The target was 4a-hydroxytetrahydrobiopterin dehydratase from Paramecium.

Target sequence: MYRKLTSNSNQAIANVLGLKFLLRDYSEIAQKQFTKLSQDEVNQLLIIQELDENWNLNVNSLSRKYQFLKFQDSFSFMSQISQIADQMKHYPKWFNKNGLVQMDLMSPEAQGVTFKDVILAHSAEHIAQVIMSQPKTSIFDNCDIHLENLISSWNNNYQRIQGLNHVFERSVNYI

Starting binder sequence: MRRPRPLFAFRSRDGSLEIRYFKDKNGRKRFIAVLLDEDGKVKERAEISSSEAFDYFLLVRSE

Folding the sequences together gives this model.
């Protein structure tokens, strides 16, 4: 009787690759592979990583714009990307203004796109999706209350400073 | 048995492993890993995830 080969085939494929499926630390794998990818290879990797609809493949780079609702969201995005970039020792070229983040990824040592760029792009897409899917609760859950406290603090300091300026003006006038 | 033609495929240096990409009738992305014999005939096949396809692409390309 013919048996389904799916589970046996998965083990046979894993055996051919040996222990390579255990190398899931992308930073270690990326350090081994710094060569420039061909345009076809990059396109295939973008499709595999579900980046092909949102990421642009340029001649020697990948690019993407993210539009967040708040500056705090764009800063959180960039802050989380910076941690991954430090771990990979591979850094994006990017621009931020308000909620906009423009990312440009390239490997200068290869003068083009490498696996590092695709990994960082995939990480960025995941982080952006997480941030965009969260309820819009800032670290200032009661933003109006925080603003009122800041305004009150400014007004209190301003009144104190006006009192000091009054005293200072009297001192200057007697010079 | 006839199978859909892959939209792309990539093969290991020794020719023994190939990863094939398809879109099914519903437009979903599907990845098939294939072991090939010395004559290029399919010995084994398994559907893999996109995460596995990426890992295998990286490992195959790094040979």
């Amino acid at each position: 009787m013919y048996r389904k080969l799916t589970s046996n085939s998965n083990q046979a494929i894993a055996n051919v690759l040996g222990l390579k499926f255990l190398l899931r630390d992308y930073s270690e794998i990326a350090q081994k592979q710094f060569t420039k990818l061909s345009q076809d290879e990059v396109n295939q990797l973008l499709i595999i990583q579900e980046l092909d609809e949102n990421w642009n493949l340029n001649v020697n780079s990948l690019s993407r714009k993210y539009q967040f609702l708040k500056f705090q969201d764009s800063f959180s995005f960039m802050s989380q990307i910076s941690q991954i970039a430090d771990q990979m020792k591979h850094y994006p070229k990017w621009f931020n203004k308000n909620g906009l983040v423009q990312m440009d990824l390239m490997s200068p040592e290869a003068q083009g796109v490498t696996f590092k760029d695709v990994i960082l792009a995939h990480s960025a897409e995941h982080i952006a999706q997480v941030i965009m899917s969260q309820p819009k609760t800032s670290i200032f859950d009661n933003c109006d209350i925080h603003l009122e406290n800041l305004i009150s603090s400014w007004n209190n300091n301003y009144q104190r400073i006006q009192g000091l300026n009054h005293v200072f003006e009297r001192s200057v006038n007697y010079i | 048995m006839r199978r859909p033609r892959p939209l792309f495929a990539f093969r290991s240096r020794d020719g023994s492993l190939e990863i094939r990409y398809f879109k099914d009738k519903n437009g979903r992305k599907r990845f098939i890993a294939v072991l090939l014999d010395e004559d290029g005939k399919v010995k084994e096949r398994a559907e893999i995830s996109s995460s596995e396809a990426f890992d295998y692409f990286l490992l195959v390309r790094s040979e």

All structures and changes in binding described here were computed, not measured.

The first candidate combined S12->N, L35->I and S62->A in the binder and was predicted to grip the target more tightly than the starting design. N12 gained a hydrogen bond to the backbone of target V16, while I35 kept target A12 and I13 but let go of V16. A62 settled against target I29 and made a backbone hydrogen bond to K32. The binder also shifted, bringing its L7 onto target Q44 and I47, so no single edit could take the credit. This became the working design.

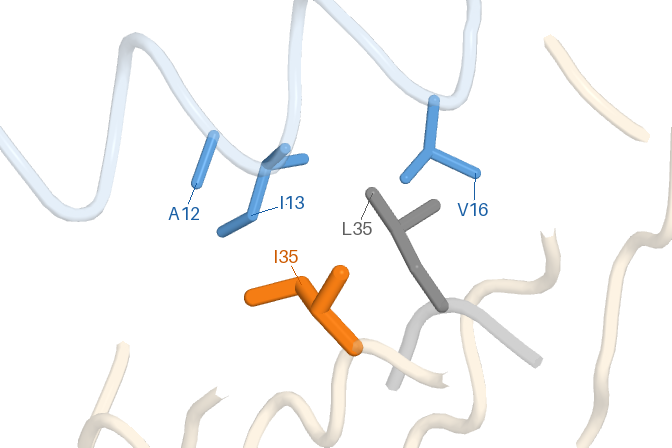
L35->I beside target A12, I13 and V16, with the old side chain gray, the new one orange and target residues blue. Here and below, any dashes link polar atoms that lie close in one sampled model; the discussion ignores those that don't recur across predictions.

Given I32->L, R45->A and F54->R, the binder was predicted to bind far worse. L32 still met target Y2, but A45 only grazed it, and binder L7 lost its contacts. R54 kept target F115 and traded L45 for Q49, putting a charge beside a hydrophobic patch, which may have been costly.

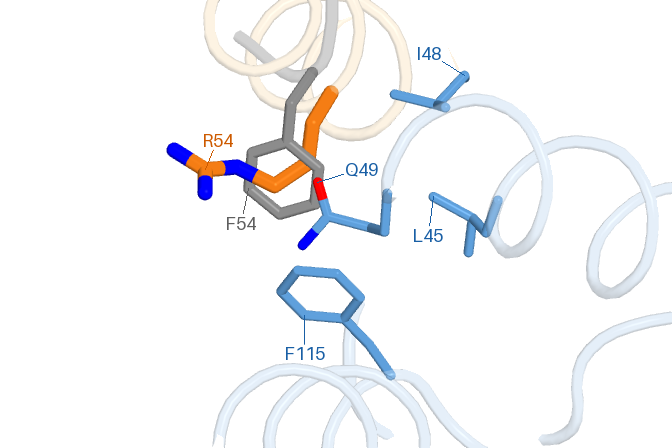
F54->R with target L45, I48, Q49 and F115.

After S16->A and L58->F, predicted binding improved. Position 16 only brushed target V16 either way. F58 kept the leucine's contacts with target I29 and F115 and extended to A30 and Q33, suggesting that the ring filled this site better. Both edits were carried forward.

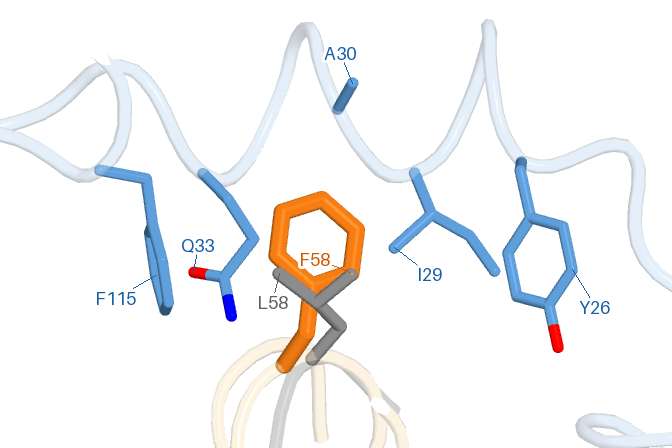
L58->F with target I29, A30, Q33 and F115.

With F22->L and R28->H, computed binding came out about equal to the working design's. Neither residue at 22 held a steady contact. H28 gave up the arginine's salt bridge to target E50, which apparently mattered little. Like every tie or loss, this candidate was set aside.

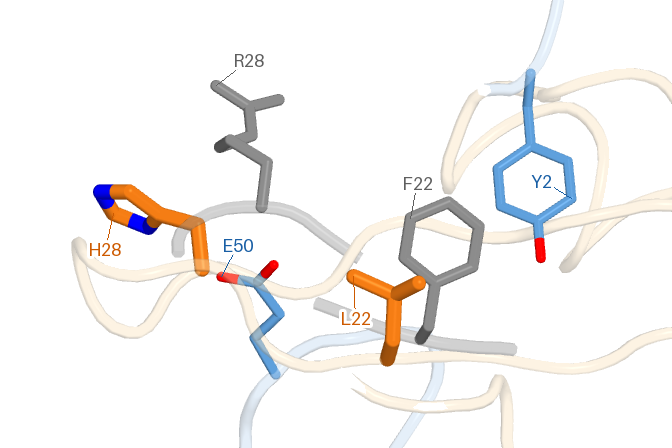
R28->H and F22->L with target Y2 and E50.

The K29->W, F57->H variant was expected to bind on par with the working design. W29 replaced a salt bridge to target D52 with a hydrogen bond and stayed against I47 and E50. H57 lost target F115 but hydrogen-bonded to Q44, so gains and losses may have cancelled.

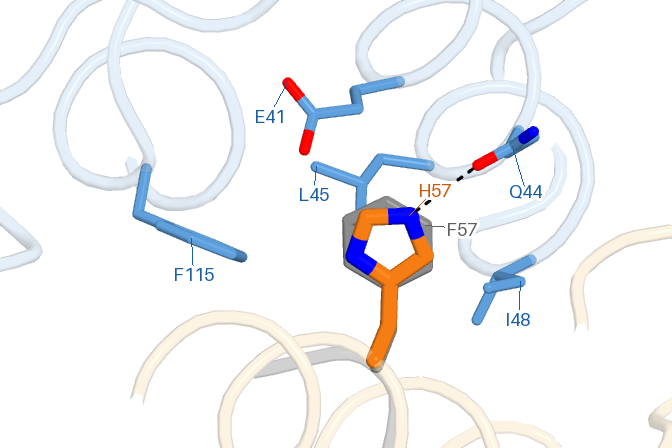
F57->H with target E41, Q44, L45, I48 and F115.

Once A16->L and L59->Y were made, the modelled grip was about as tight as before. L16 found no lasting partner. Where the leucine at 59 had met only target F21, tyrosine also reached L17, K20 and I29 and hydrogen-bonded to the F21 backbone. The broader footprint brought no net gain.

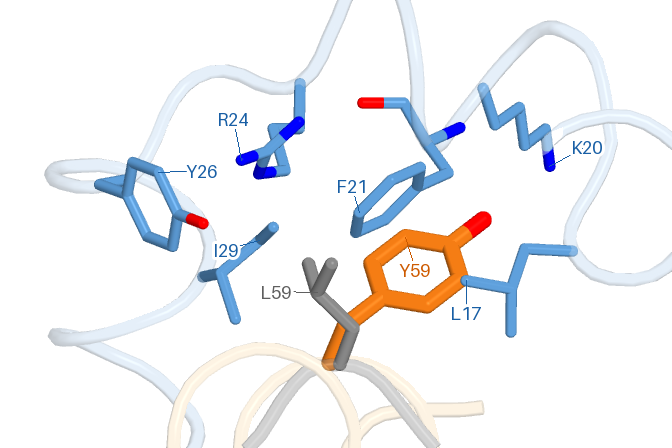
L59->Y with target L17, K20, F21 and I29.

With F54->Q and E63->Q, the binder was predicted to bind better. Q54 gave up the ring's contacts with target L45 and I119, but stayed against F115 and hydrogen-bonded to Q49. A neutral amide plausibly suited this border between polar and hydrophobic surface. Q63 only skimmed target L17 and K20, though removing a charge could also have helped. This became the working design.

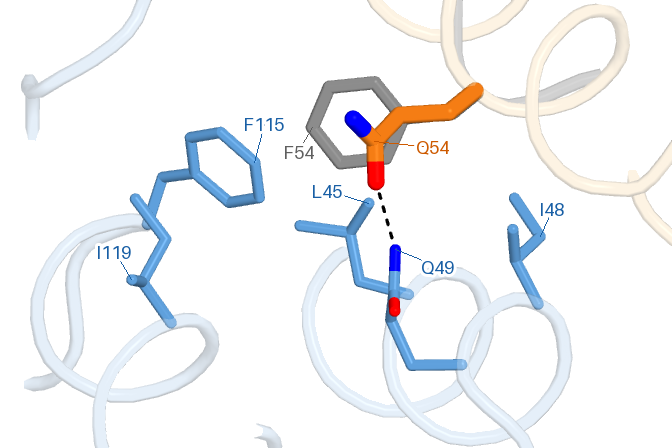
F54->Q with target L45, Q49, F115 and I119.

After L7->Y, K29->S and F58->L, predicted binding deteriorated sharply. The binder could no longer be placed reliably, so there were no new contacts to read. The edits had disturbed three sites together: binder L7 against target Q44, I47 and I48, binder K29 paired with target D52, and binder F58 against target Q33, L45 and F115.

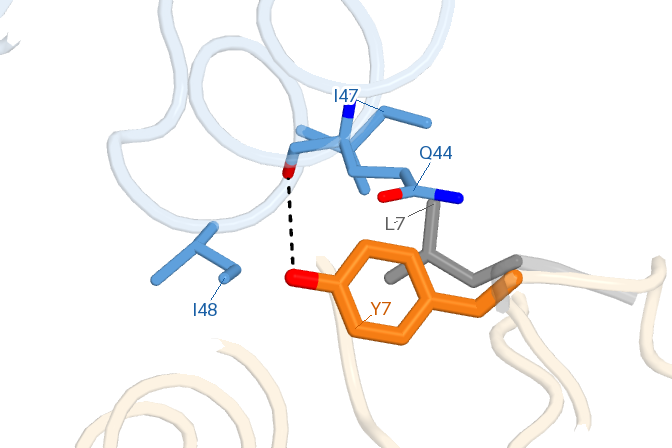
L7->Y with target Q44, I47 and I48.

With N12->Q, K29->R and R45->A, computed binding came out level with the working design's. Q12 lost the hydrogen bond to target V16, and A45 lost Y2. R29 kept the salt bridge to target D52, added one to E53 and hydrogen-bonded to the I47 backbone. Either these offset the losses, or none of these contacts weighed heavily.

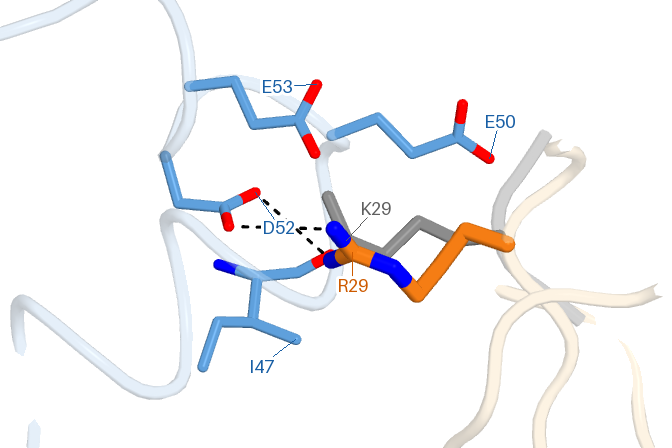
K29->R with target I47, E50, D52 and E53.

The D14->M, R28->W, K29->R variant was expected to match the working design. M14 picked up target N15, R29 again paired with both D52 and E53, and W28 abandoned E50. Once more, losing the salt bridge at 28 carried no evident net cost.

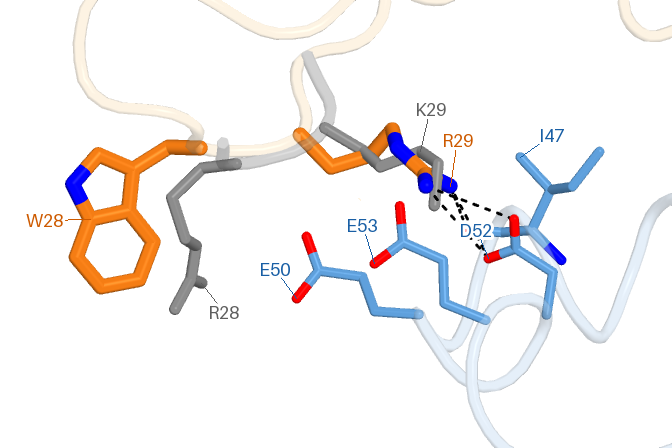
K29->R and R28->W with target I47, E50, D52 and E53.

Once L7->H, R45->L and Q54->I were made, the modelled grip was much looser. H7 kept the leucine's target partners, and L45 still touched target Y2. I54 lay against target I48, Q49 and F115, but could not hydrogen-bond to Q49. That loss, or a polar ring against the target's isoleucines at binder position 7, may have hurt, though the contacts hardly explained so large a drop.

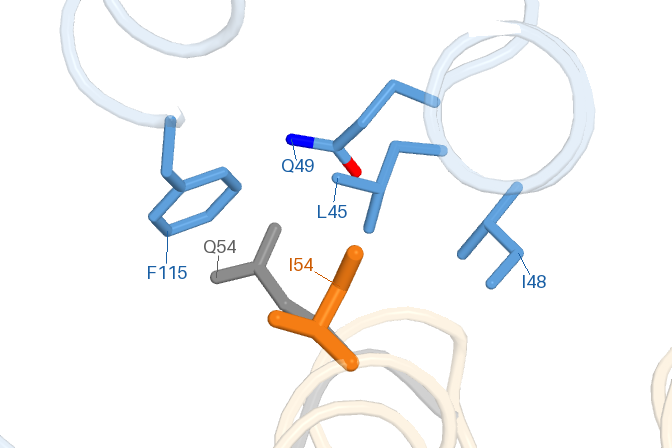
Q54->I with target I48, Q49 and F115.

Given R3->E and D14->E, the binder was predicted to bind no differently. Both sat in binder loops with no steady hold on the target, and E14 merely grazed target N15. Even the charge reversal at 3 seemed too peripheral to matter.

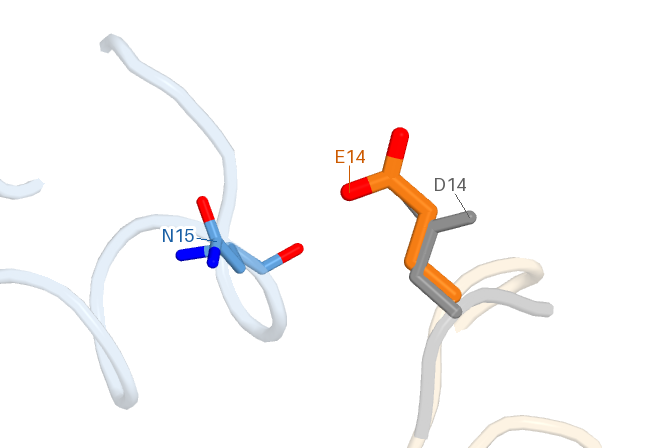
D14->E beside target N15.

After N12->L and A46->G, predicted binding deteriorated. L12 rested against target V16 without the hydrogen bond, and G46 lost the alanine's snug contact with target L5. Since the earlier Q12 candidate had shed the same hydrogen bond without net cost, glycine loosening the binder's strand was a reasonable suspect.

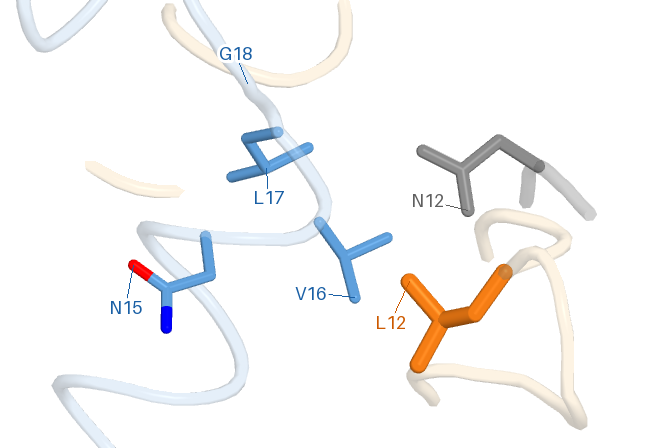
N12->L with target N15, V16 and L17.

With R28->K, R45->M and F58->E, computed binding came out weaker. K28 lost the salt bridge to target E50, while M45 kept Y2. E58 retained target F115 but lost Q33 and L45. Putting a carboxylate in this largely hydrophobic site seemed the likeliest cause.

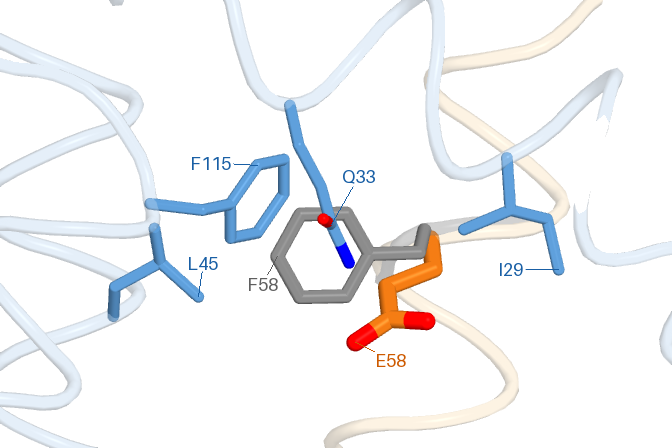
F58->E with target I29, Q33, L45 and F115.

The F10->V, I32->V, A46->Q variant was expected to bind on par with the working design. The three positions lost their contacts with target L17, Y2 and L5, respectively. These looked dispensable, although binder F8 gaining target Q44 may have compensated.

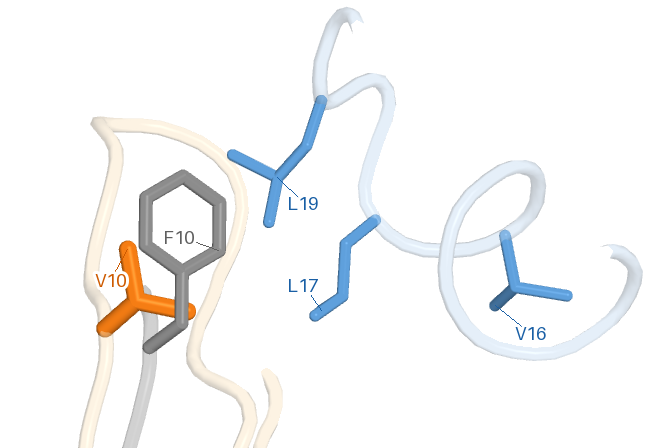
F10->V with target V16, L17 and L19.

Once I48->L, F58->W and R61->E were made, the modelled grip was looser. Binder L48 kept target L5, and W58 added I29, K32 and L37 to its partners. Binder R61 had hydrogen-bonded to target T35 and the backbones of K32 and K36, and formed a salt bridge with E41. E61 lost all of this and set like charges side by side, probably outweighing anything the tryptophan offered.

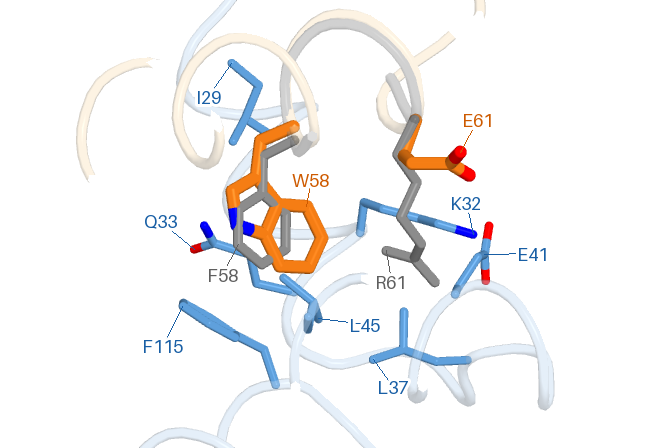
F58->W and R61->E with target K32, L37, E41, L45 and F115.

Given L17->W, I35->V and F58->A, the binder was predicted to bind far worse. Its W17 lost target I13, V35 lost A12 and I13, and A58 was too short to reach L45 or F115. The binder shifted, presumably because two hydrophobic footholds had been weakened at once.

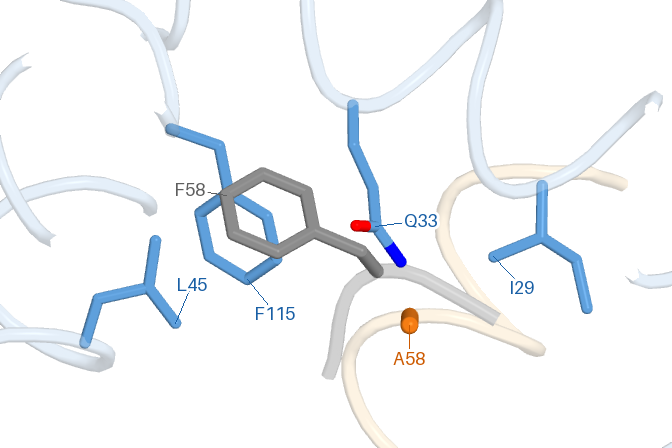
F58->A with target I29, Q33, L45 and F115.

After F10->L and D14->N, predicted binding remained comparable. L10 traded target L17 for V16, and N14 hydrogen-bonded to the backbone of target N15. Both positions again seemed tolerant of change.

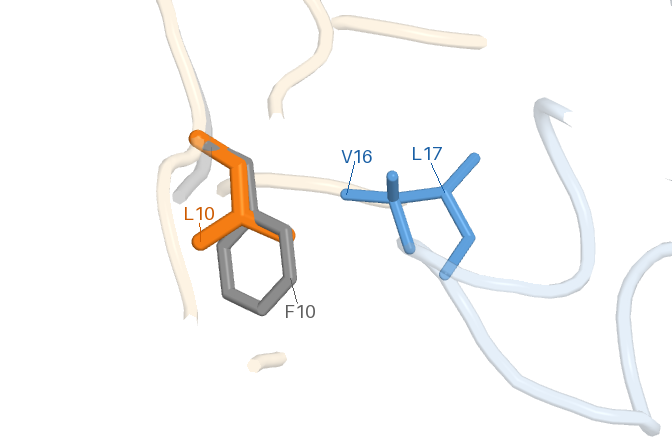
F10->L with target V16 and L17.

The best design overall came from the seventh candidate and carried S12->N, S16->A, L35->I, F54->Q, L58->F, S62->A and E63->Q. It was predicted to bind far better than the starting design, with a confidently modelled interface.

Final binder sequence: MRRPRPLFAFRNRDGALEIRYFKDKNGRKRFIAVILDEDGKVKERAEISSSEAQDYFFLVRAQ

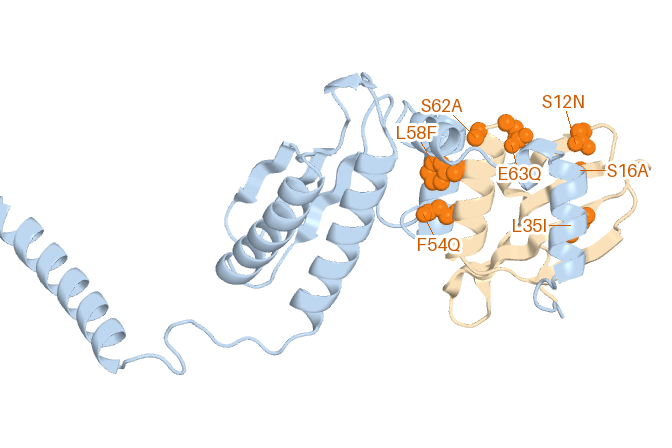
The final complex, with the target pale blue, the binder pale orange and side chains that differ from the start as orange spheres.

The predictions favored a binder whose helix engaged the target around L45 and F115, with phenylalanine at binder position 58, a neutral glutamine at 54 reaching target Q49, and a small alanine at 62 beside target I29. They also favored keeping arginine at 61 for target E41 and nearby backbone. On the binder's strands, they favored aliphatic side chains: L7 against target I47 and I48, and L17 and I35 against target I13. Binder position 29 faced an acidic loop and accepted lysine, arginine or tryptophan, while 3, 10, 14 and 28 were permissive, and extra contacts alone did not ensure a predicted gain. Because edits always came in groups, the warnings remained inferences, but the predictions argued against a small or acidic residue at 58, an acid at 61, arginine or isoleucine at 54, a ring at 7 and glycine at 46.